A helical surface that mixes aliphatic side chains with lysines, histidines and small polar groups poses a problem of balance: a binder must cover hydrocarbon without leaving polar atoms cut off from both water and a partner. The target here, an Hpt domain protein from Marinomonas, presents such a surface to a nanobody of 123 residues. All structures and binding outcomes described are computational predictions, not measurements.

The target sequence is: MVVDHPHFKSLKDILGRDKLVKVARSYEQDSQAKLIALEQAVQADDLDDVTHLSHSLKSASSNLALVSLASLFAQMEANASQGQTDALGELLQAAKAEYPAALRTLHELL

The starting nanobody is: EVQLVESGGGLVQPGRSLTLSCAASGFTSDNYVAGWYRQAPGKQRELVAAILNGVTNYADSVKGRFTISRDNAKNSIYLQMNSLRPEDTALYYCAIRILDVSLRGPPKKEQYWGQGTQVTVSS

Numbering runs sequentially along each chain and follows no antibody scheme. Each round makes one or more swaps in the incumbent, the best design so far.

Round 1 tests L52E+N57P in CDR2, and the predicted outcome is a large loss of binding. In the incumbent, Leu52 rests against the target's Leu15 and Asn63, while Asn57 touches the same leucine and hydrogen-bonds to the target backbone at Ile14. The variant cannot be placed reliably. A charge beside hydrocarbon and a proline unable to donate a hydrogen bond are both plausible causes.

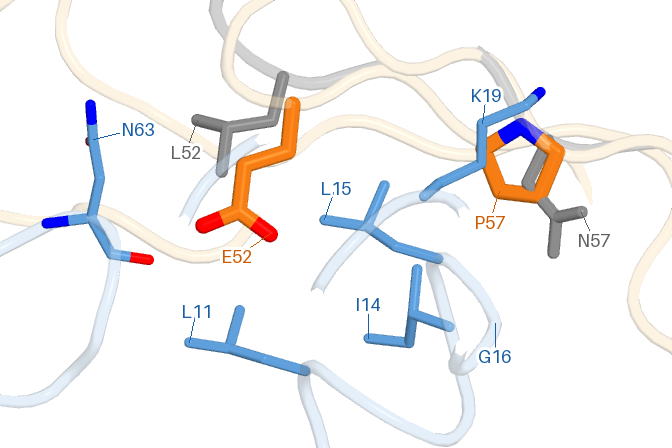
L52E+N57P is laid onto the earlier pose, with old side chains gray, new ones orange and target residues, including Ile14, Leu15 and Asn63, blue. The close-ups each come from a single predicted structure, whose polar contacts are dashed; some don't hold up in repeat predictions, and the text doesn't count them.

In round 2, V55D pushes predicted binding sharply downward. The binder's Val55, in CDR2, lies against the target's Lys19 and Val23, and with aspartate no dependable pose emerges. Although a carboxylate might pair with lysine, the result suggests that this spot calls for nonpolar contact with the valine and the lysine's hydrocarbon stem.

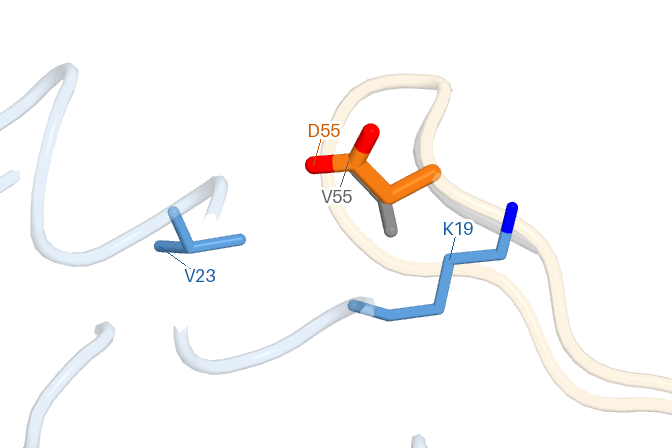
V55D is shown with the target's Lys19 and Val23.

Round 3 sets N57L+V101T against the incumbent, and the prediction strongly favors the incumbent. Leucine lacks the amide through which the binder's Asn57 bonds to the target backbone, and threonine adds a hydroxyl where Val101, in CDR3, meets the target's Ala70. Either mismatch could matter, but the variant has no trustworthy pose to distinguish them.

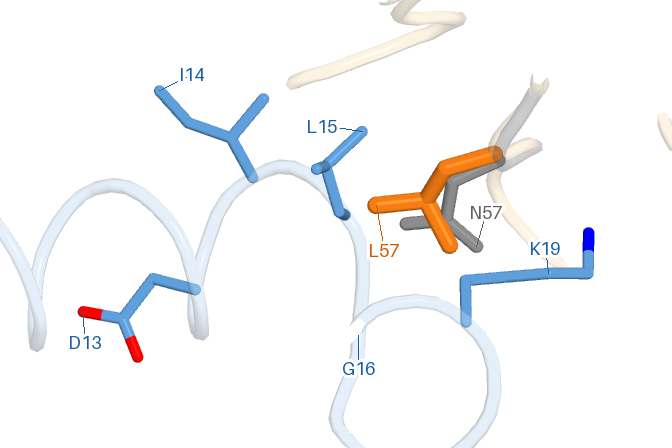
N57L is laid onto the earlier pose beside the target's Ile14, Leu15 and Lys19.

The V33N form of the binder, in round 4, is predicted to grip the target far less tightly. Val33 of CDR1 sits against the target's Leu11, whereas the asparagine variant finds no convincing placement. The side chains are similar in size, so the likely cost is an amide drawn out of water onto a nonpolar surface.

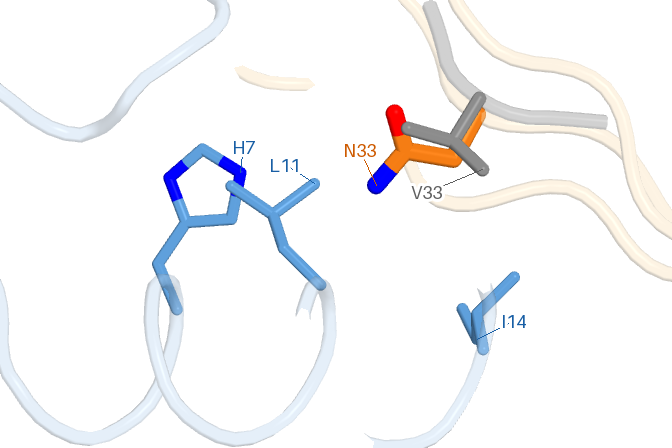
V33N is shown with the target's His7, Leu11 and Ile14.

Owing to L99N+D100W, the CDR3 swaps of round 5, the modelled complex weakens. The binder's Leu99 contacts the target's His7, Leu11 and Ser62; asparagine adds hydrogen bonds to His7 and Ser62 but gives up Leu11. Tryptophan removes the salt bridge from the binder's Asp100 to the target's Lys58 and finds no lasting partner. The binder's Leu103 newly reaches the target's Ala74 and Gln75, but the gains apparently fall short of the losses, and the starting design stays.

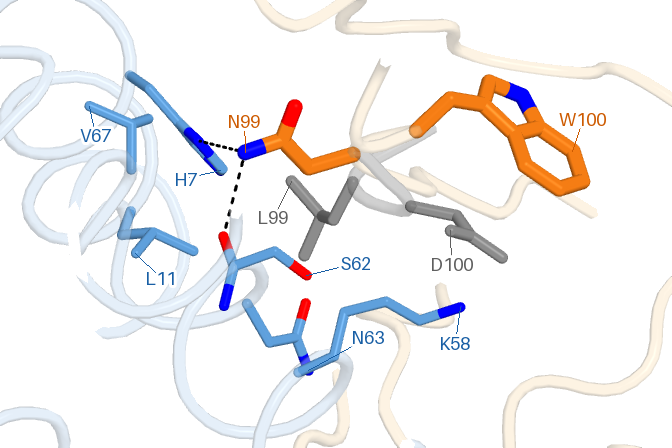
L99N+D100W is shown with the target's His7, Leu11, Lys58 and Ser62.

For L52V+L99I, in round 6, the computed outcome is a large loss of binding. The binder's Leu52 covers the target's Leu15 and Asn63, and its Leu99 fits among the target's His7, Leu11 and Ser62. Both replacements remain hydrophobic, yet no reliable pose results. Each branches closer to the backbone, and valine is also shorter, so shape probably matters at one position or both.

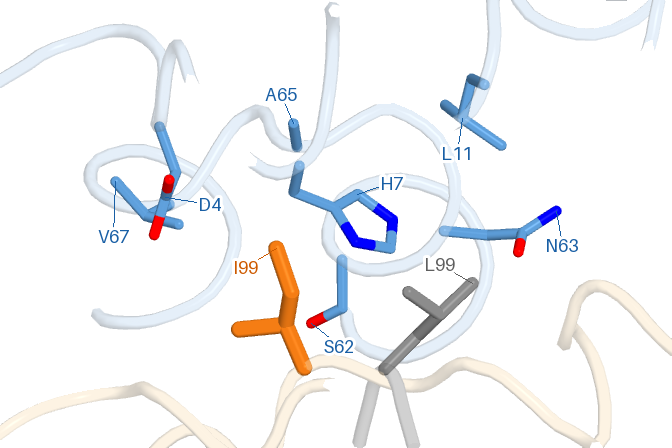
L99I is shown with the target's His7, Leu11 and Ser62.

In round 7, L99Y moves predicted binding upward. Tyrosine keeps contact with the target's His7 and Ser62, gives up Leu11 and the backbone hydrogen bond to Ser62, and extends to hydrogen-bond with Asp4. Elsewhere, the binder's Val101 gains the target's Ser71 and its Leu103 gains the target's Ala74 and Gln75, while its Arg97 leaves the target's His7. The benefit may come from the hydroxyl-bearing ring or from this wider settling of CDR3. The variant becomes the incumbent.

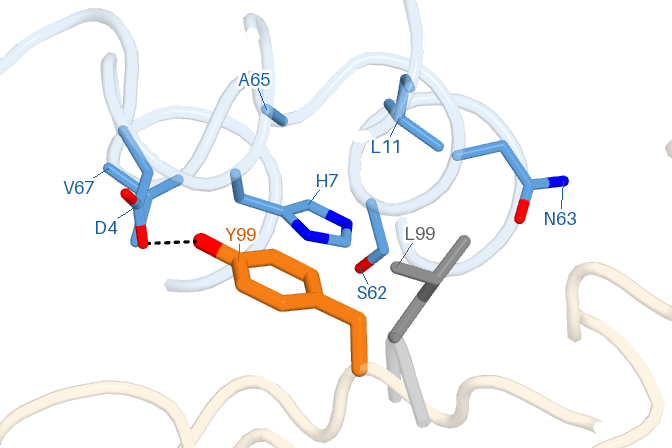
L99Y is shown with the target's Asp4, His7, Leu11 and Ser62.

Round 8 compares T56W+S102H with the incumbent, which holds the predicted advantage. Binder position 56 bonds to the target's Lys19 through backbone with either side chain, and position 102 only grazes the target's Ser71 before and after. These unchanged contacts do not explain the decline.

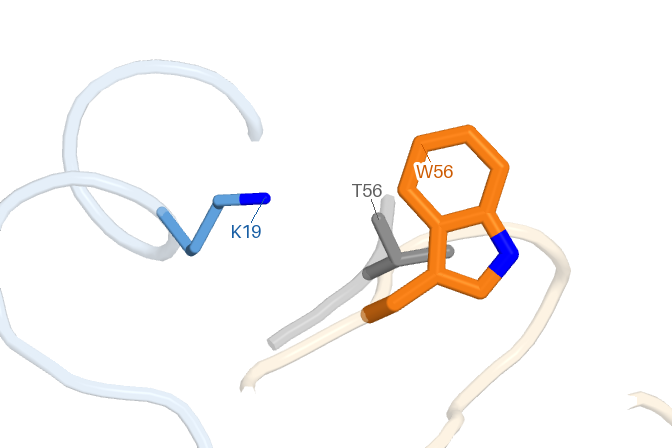
T56W is shown with the target's Lys19.

The N57L+Y99S form, in round 9, is expected to hold the target much more loosely, and its position is uncertain. The binder loses the Asn57 amide, which now bonds to the target backbone at Ile14 and Leu15, and serine is probably too short to span the target's Asp4, His7 and Ser62 as tyrosine does. N57L is common to this round and round 3, which casts suspicion on it without isolating its effect.

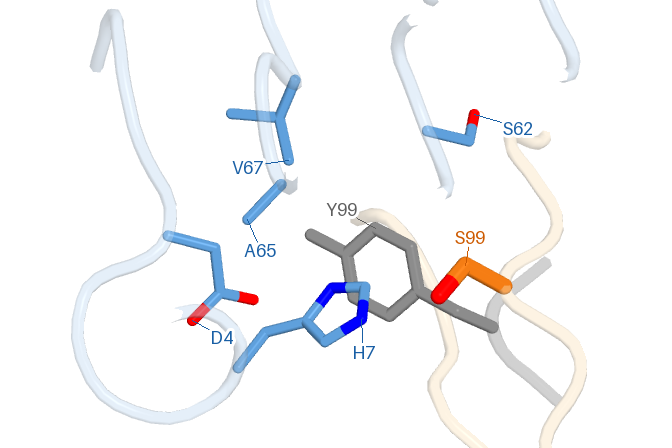
Y99S is shown with the target's Asp4, His7 and Ser62.

With R97L+K109R in round 10, the modelled complex strengthens. Beforehand, the binder's Arg97 hydrogen-bonds to the target's Ser10, and its Lys109 forms a salt bridge with the target's Asp4. Afterwards the bridge is gone, Leu97 lies against the target's His7, and Arg109 takes over the bond to Ser10. The two CDR3 swaps seem to complement each other, adding nonpolar contact while keeping the serine partnered, and both are carried forward.

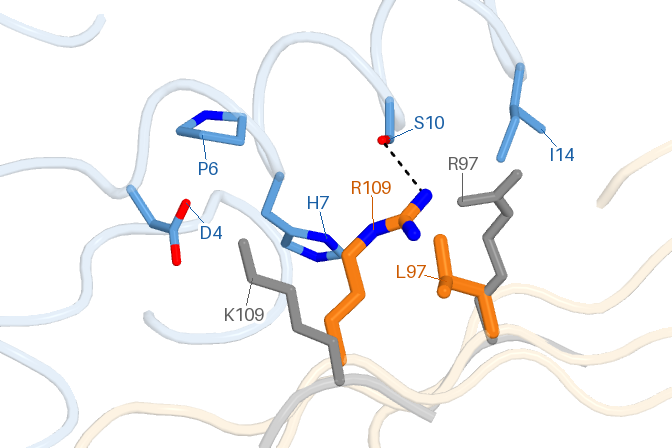
R97L+K109R is shown with the target's Asp4, His7 and Ser10.

The outcome of N31H, in round 11, is no real change in predicted binding. Asn31 of CDR1 leans on the target's Asn63, and the larger histidine also reaches Ser59 and Ala60 on the target. Broader coverage of this mostly polar patch brings no evident benefit, so the incumbent stays.

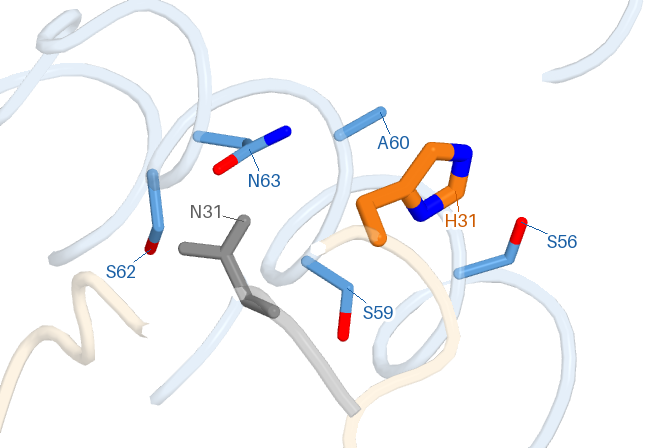
N31H is shown with the target's Ser59, Ala60 and Asn63.

In round 12, N53H+Y99L moves computed binding essentially nowhere. The binder's Asn53, in CDR2, only brushes the target's Val23 and Asn63, whereas histidine hydrogen-bonds to Asn63. Leucine at binder position 99 loses the hydrogen bond to the target's Asp4 but still rests on it and on His7, exchanging Ser62 for Ala65. The swaps may cancel or may each matter little, and neither is kept.

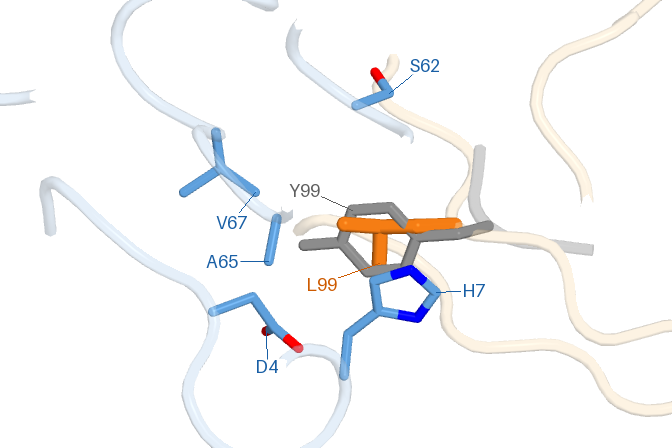
Y99L is shown with the target's Asp4, His7, Ser62 and Ala65.

Round 13 weighs L103P against the incumbent, and the predicted advantage goes to the variant, which replaces it. Proline occupies the same CDR3 site as leucine, against the target's Ala74 and Gln75, and the binder's Arg109 gains a hydrogen bond to the target's His7. Since the local partners are unchanged, one reasonable inference is that proline's restricted backbone favors a loop shape suited to the target.

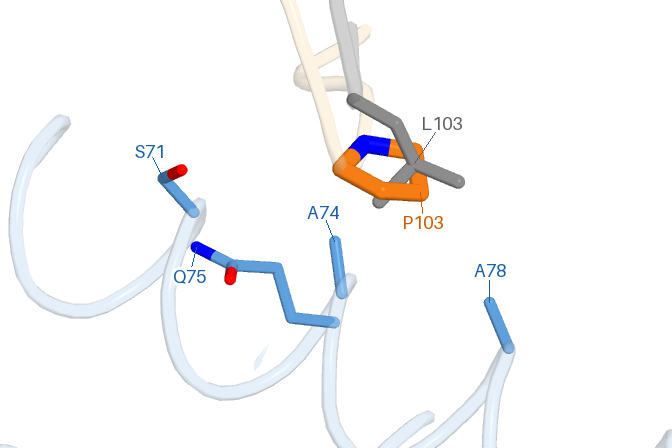
L103P is shown with the target's Ala74, Gln75 and Ala78.

The A50L+S102E form, in round 14, grips far less tightly in the prediction. Ala50 of CDR2 scarcely reaches the target's Ile14 and Leu15. Leucine presses on both, but the binder's Val33 and framework residue Leu47 lose their hold on Ile14. Binder position 102 remains at the fringe of the target's Ser71 and Ala74. The larger leucine may wedge its neighbors away, although a penalty from the glutamate cannot be excluded.

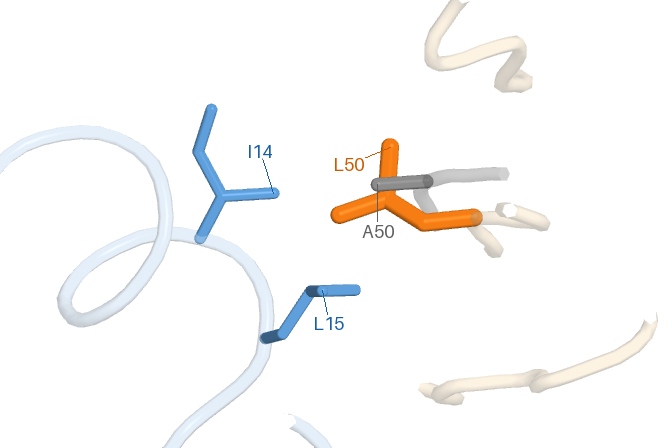
A50L is shown with the target's Ile14 and Leu15.

With Y99L alone in round 15, the modelled complex stays about as stable as before. Leucine forfeits the hydrogen bond to the target's Asp4 but adds contact with its Ala65 and Val67 and a backbone hydrogen bond to its Ser62. The binder's Asn31, Leu52 and Val101 also gain packing, while its Arg109 loses the bond to the target's His7. Tyrosine is retained, though its advantage in round 7 appears to depend on the surrounding sequence.

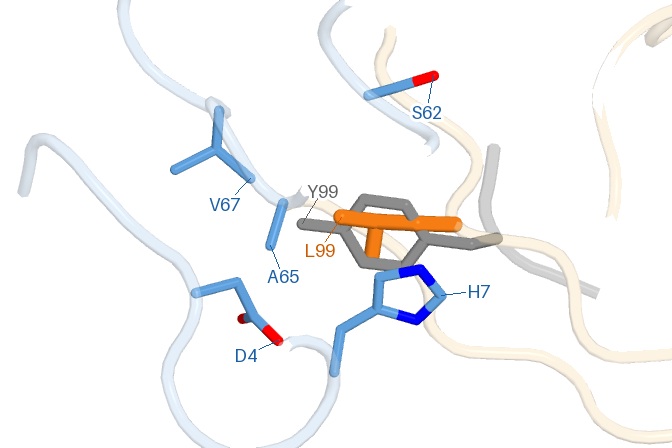
Y99L is shown with the target's Asp4, Ser62, Ala65 and Val67.

Round 16 tests P103D, and the expected outcome is no appreciable change in binding. Aspartate meets the target's Ala74 and Gln75, as proline does, and also its Ala78. Tolerance of a charge suggests a partly exposed position, and the tie implies that rigidity cannot be the whole explanation for round 13; a compact side chain may suffice. Proline stays.

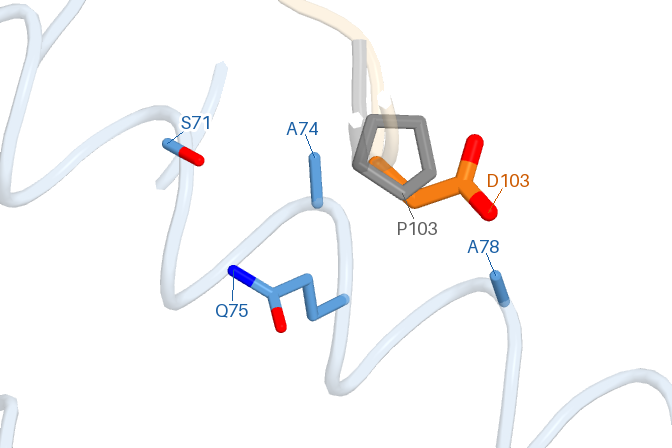
P103D is shown with the target's Ala74, Gln75 and Ala78.

In round 17, N31A+N53A pushes predicted binding upward. The binder's Asn31 hydrogen-bonds to the target's Ser59 in the incumbent, while its Asn53 hardly engages, and both alanines make only glancing contact. The gains lie nearby: the binder's Asp30 now hydrogen-bonds to the target's His55 and Ser59, and its Val55 reaches the target's Lys22. Trimming the side chains may let their neighbors approach more closely. Neither swap can be credited alone, and both enter the incumbent.

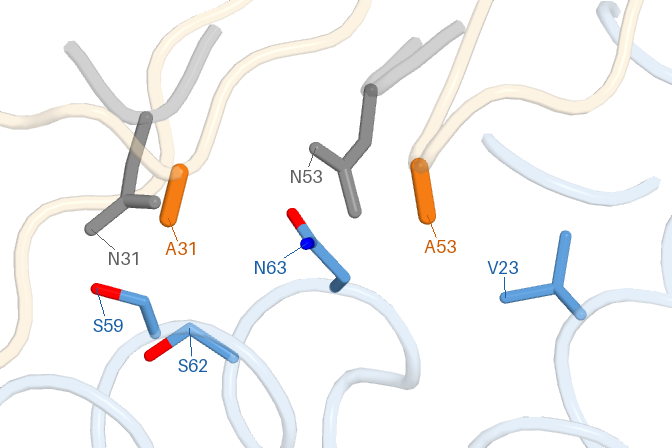
N31A+N53A is shown with the target's Val23, Ser59, Ser62 and Asn63.

Round 18 matches R109E against the incumbent, and the prediction is a tie. Despite its opposite charge, glutamate hydrogen-bonds to the target's His7 and Ser10 and lies against His7, as arginine does. Histidine and serine can each donate or accept a hydrogen bond, which may explain the indifference to sign. Arginine is kept.

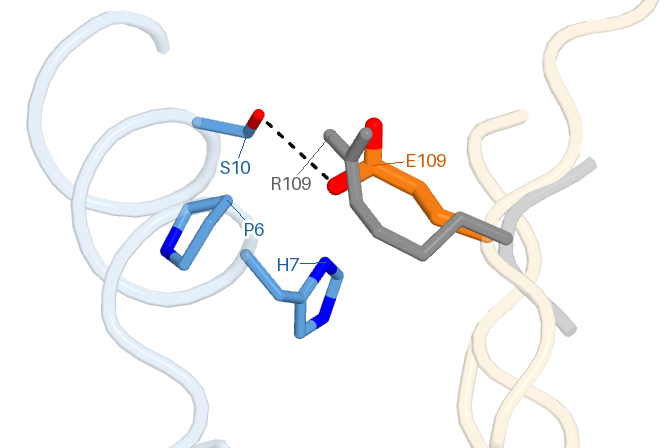
R109E is shown with the target's Pro6, His7 and Ser10.

The best design overall is the incumbent from round 17, carrying N31A+N53A+R97L+L99Y+L103P+K109R. It is predicted to bind far better than the start, and its interface is modelled with confidence.

Its sequence is: EVQLVESGGGLVQPGRSLTLSCAASGFTSDAYVAGWYRQAPGKQRELVAAILAGVTNYADSVKGRFTISRDNAKNSIYLQMNSLRPEDTALYYCAILIYDVSPRGPPKREQYWGQGTQVTVSS

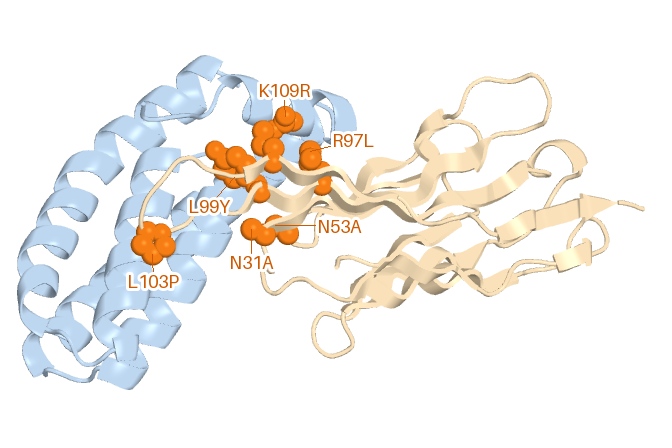
The whole final complex shows the target in pale blue and the binder in pale orange, with side chains that differ from the start as orange spheres.

The predictions favor a binder that covers the target's Ile14, Leu15 and Val23 with well-fitted aliphatic side chains, supplied here by Val33, Leu47, Leu52 and Val55. Beside these, the binder's Asn57 offers an amide to the target backbone, and its Thr56 makes a backbone hydrogen bond with the target's Lys19. In CDR3, the favored arrangement has leucine at 97 and tyrosine or leucine at 99 against the target's His7, with arginine or glutamate at 109 bonding to that histidine and to the target's Ser10. The binder's Val101 and a compact proline or aspartate at 103 follow the target helix from Ala70 to Ala78, while its Pro107 rests on the target's Val67. Alanines at binder positions 31 and 53 are favored as a pair, apparently helping Asp30 reach the target's His55 and Ser59.

The clearest things to avoid are an amide at binder position 33 and a negative charge at 55. Paired swaps also argue, less decisively, against replacing Asn57, charging or shortening Leu52, adding bulk at 50, or placing a small polar or β-branched residue at 99. Added contact alone is a poor guide: predicted binding is best when side chains match the target's local chemistry and leave their neighbors room to do the same.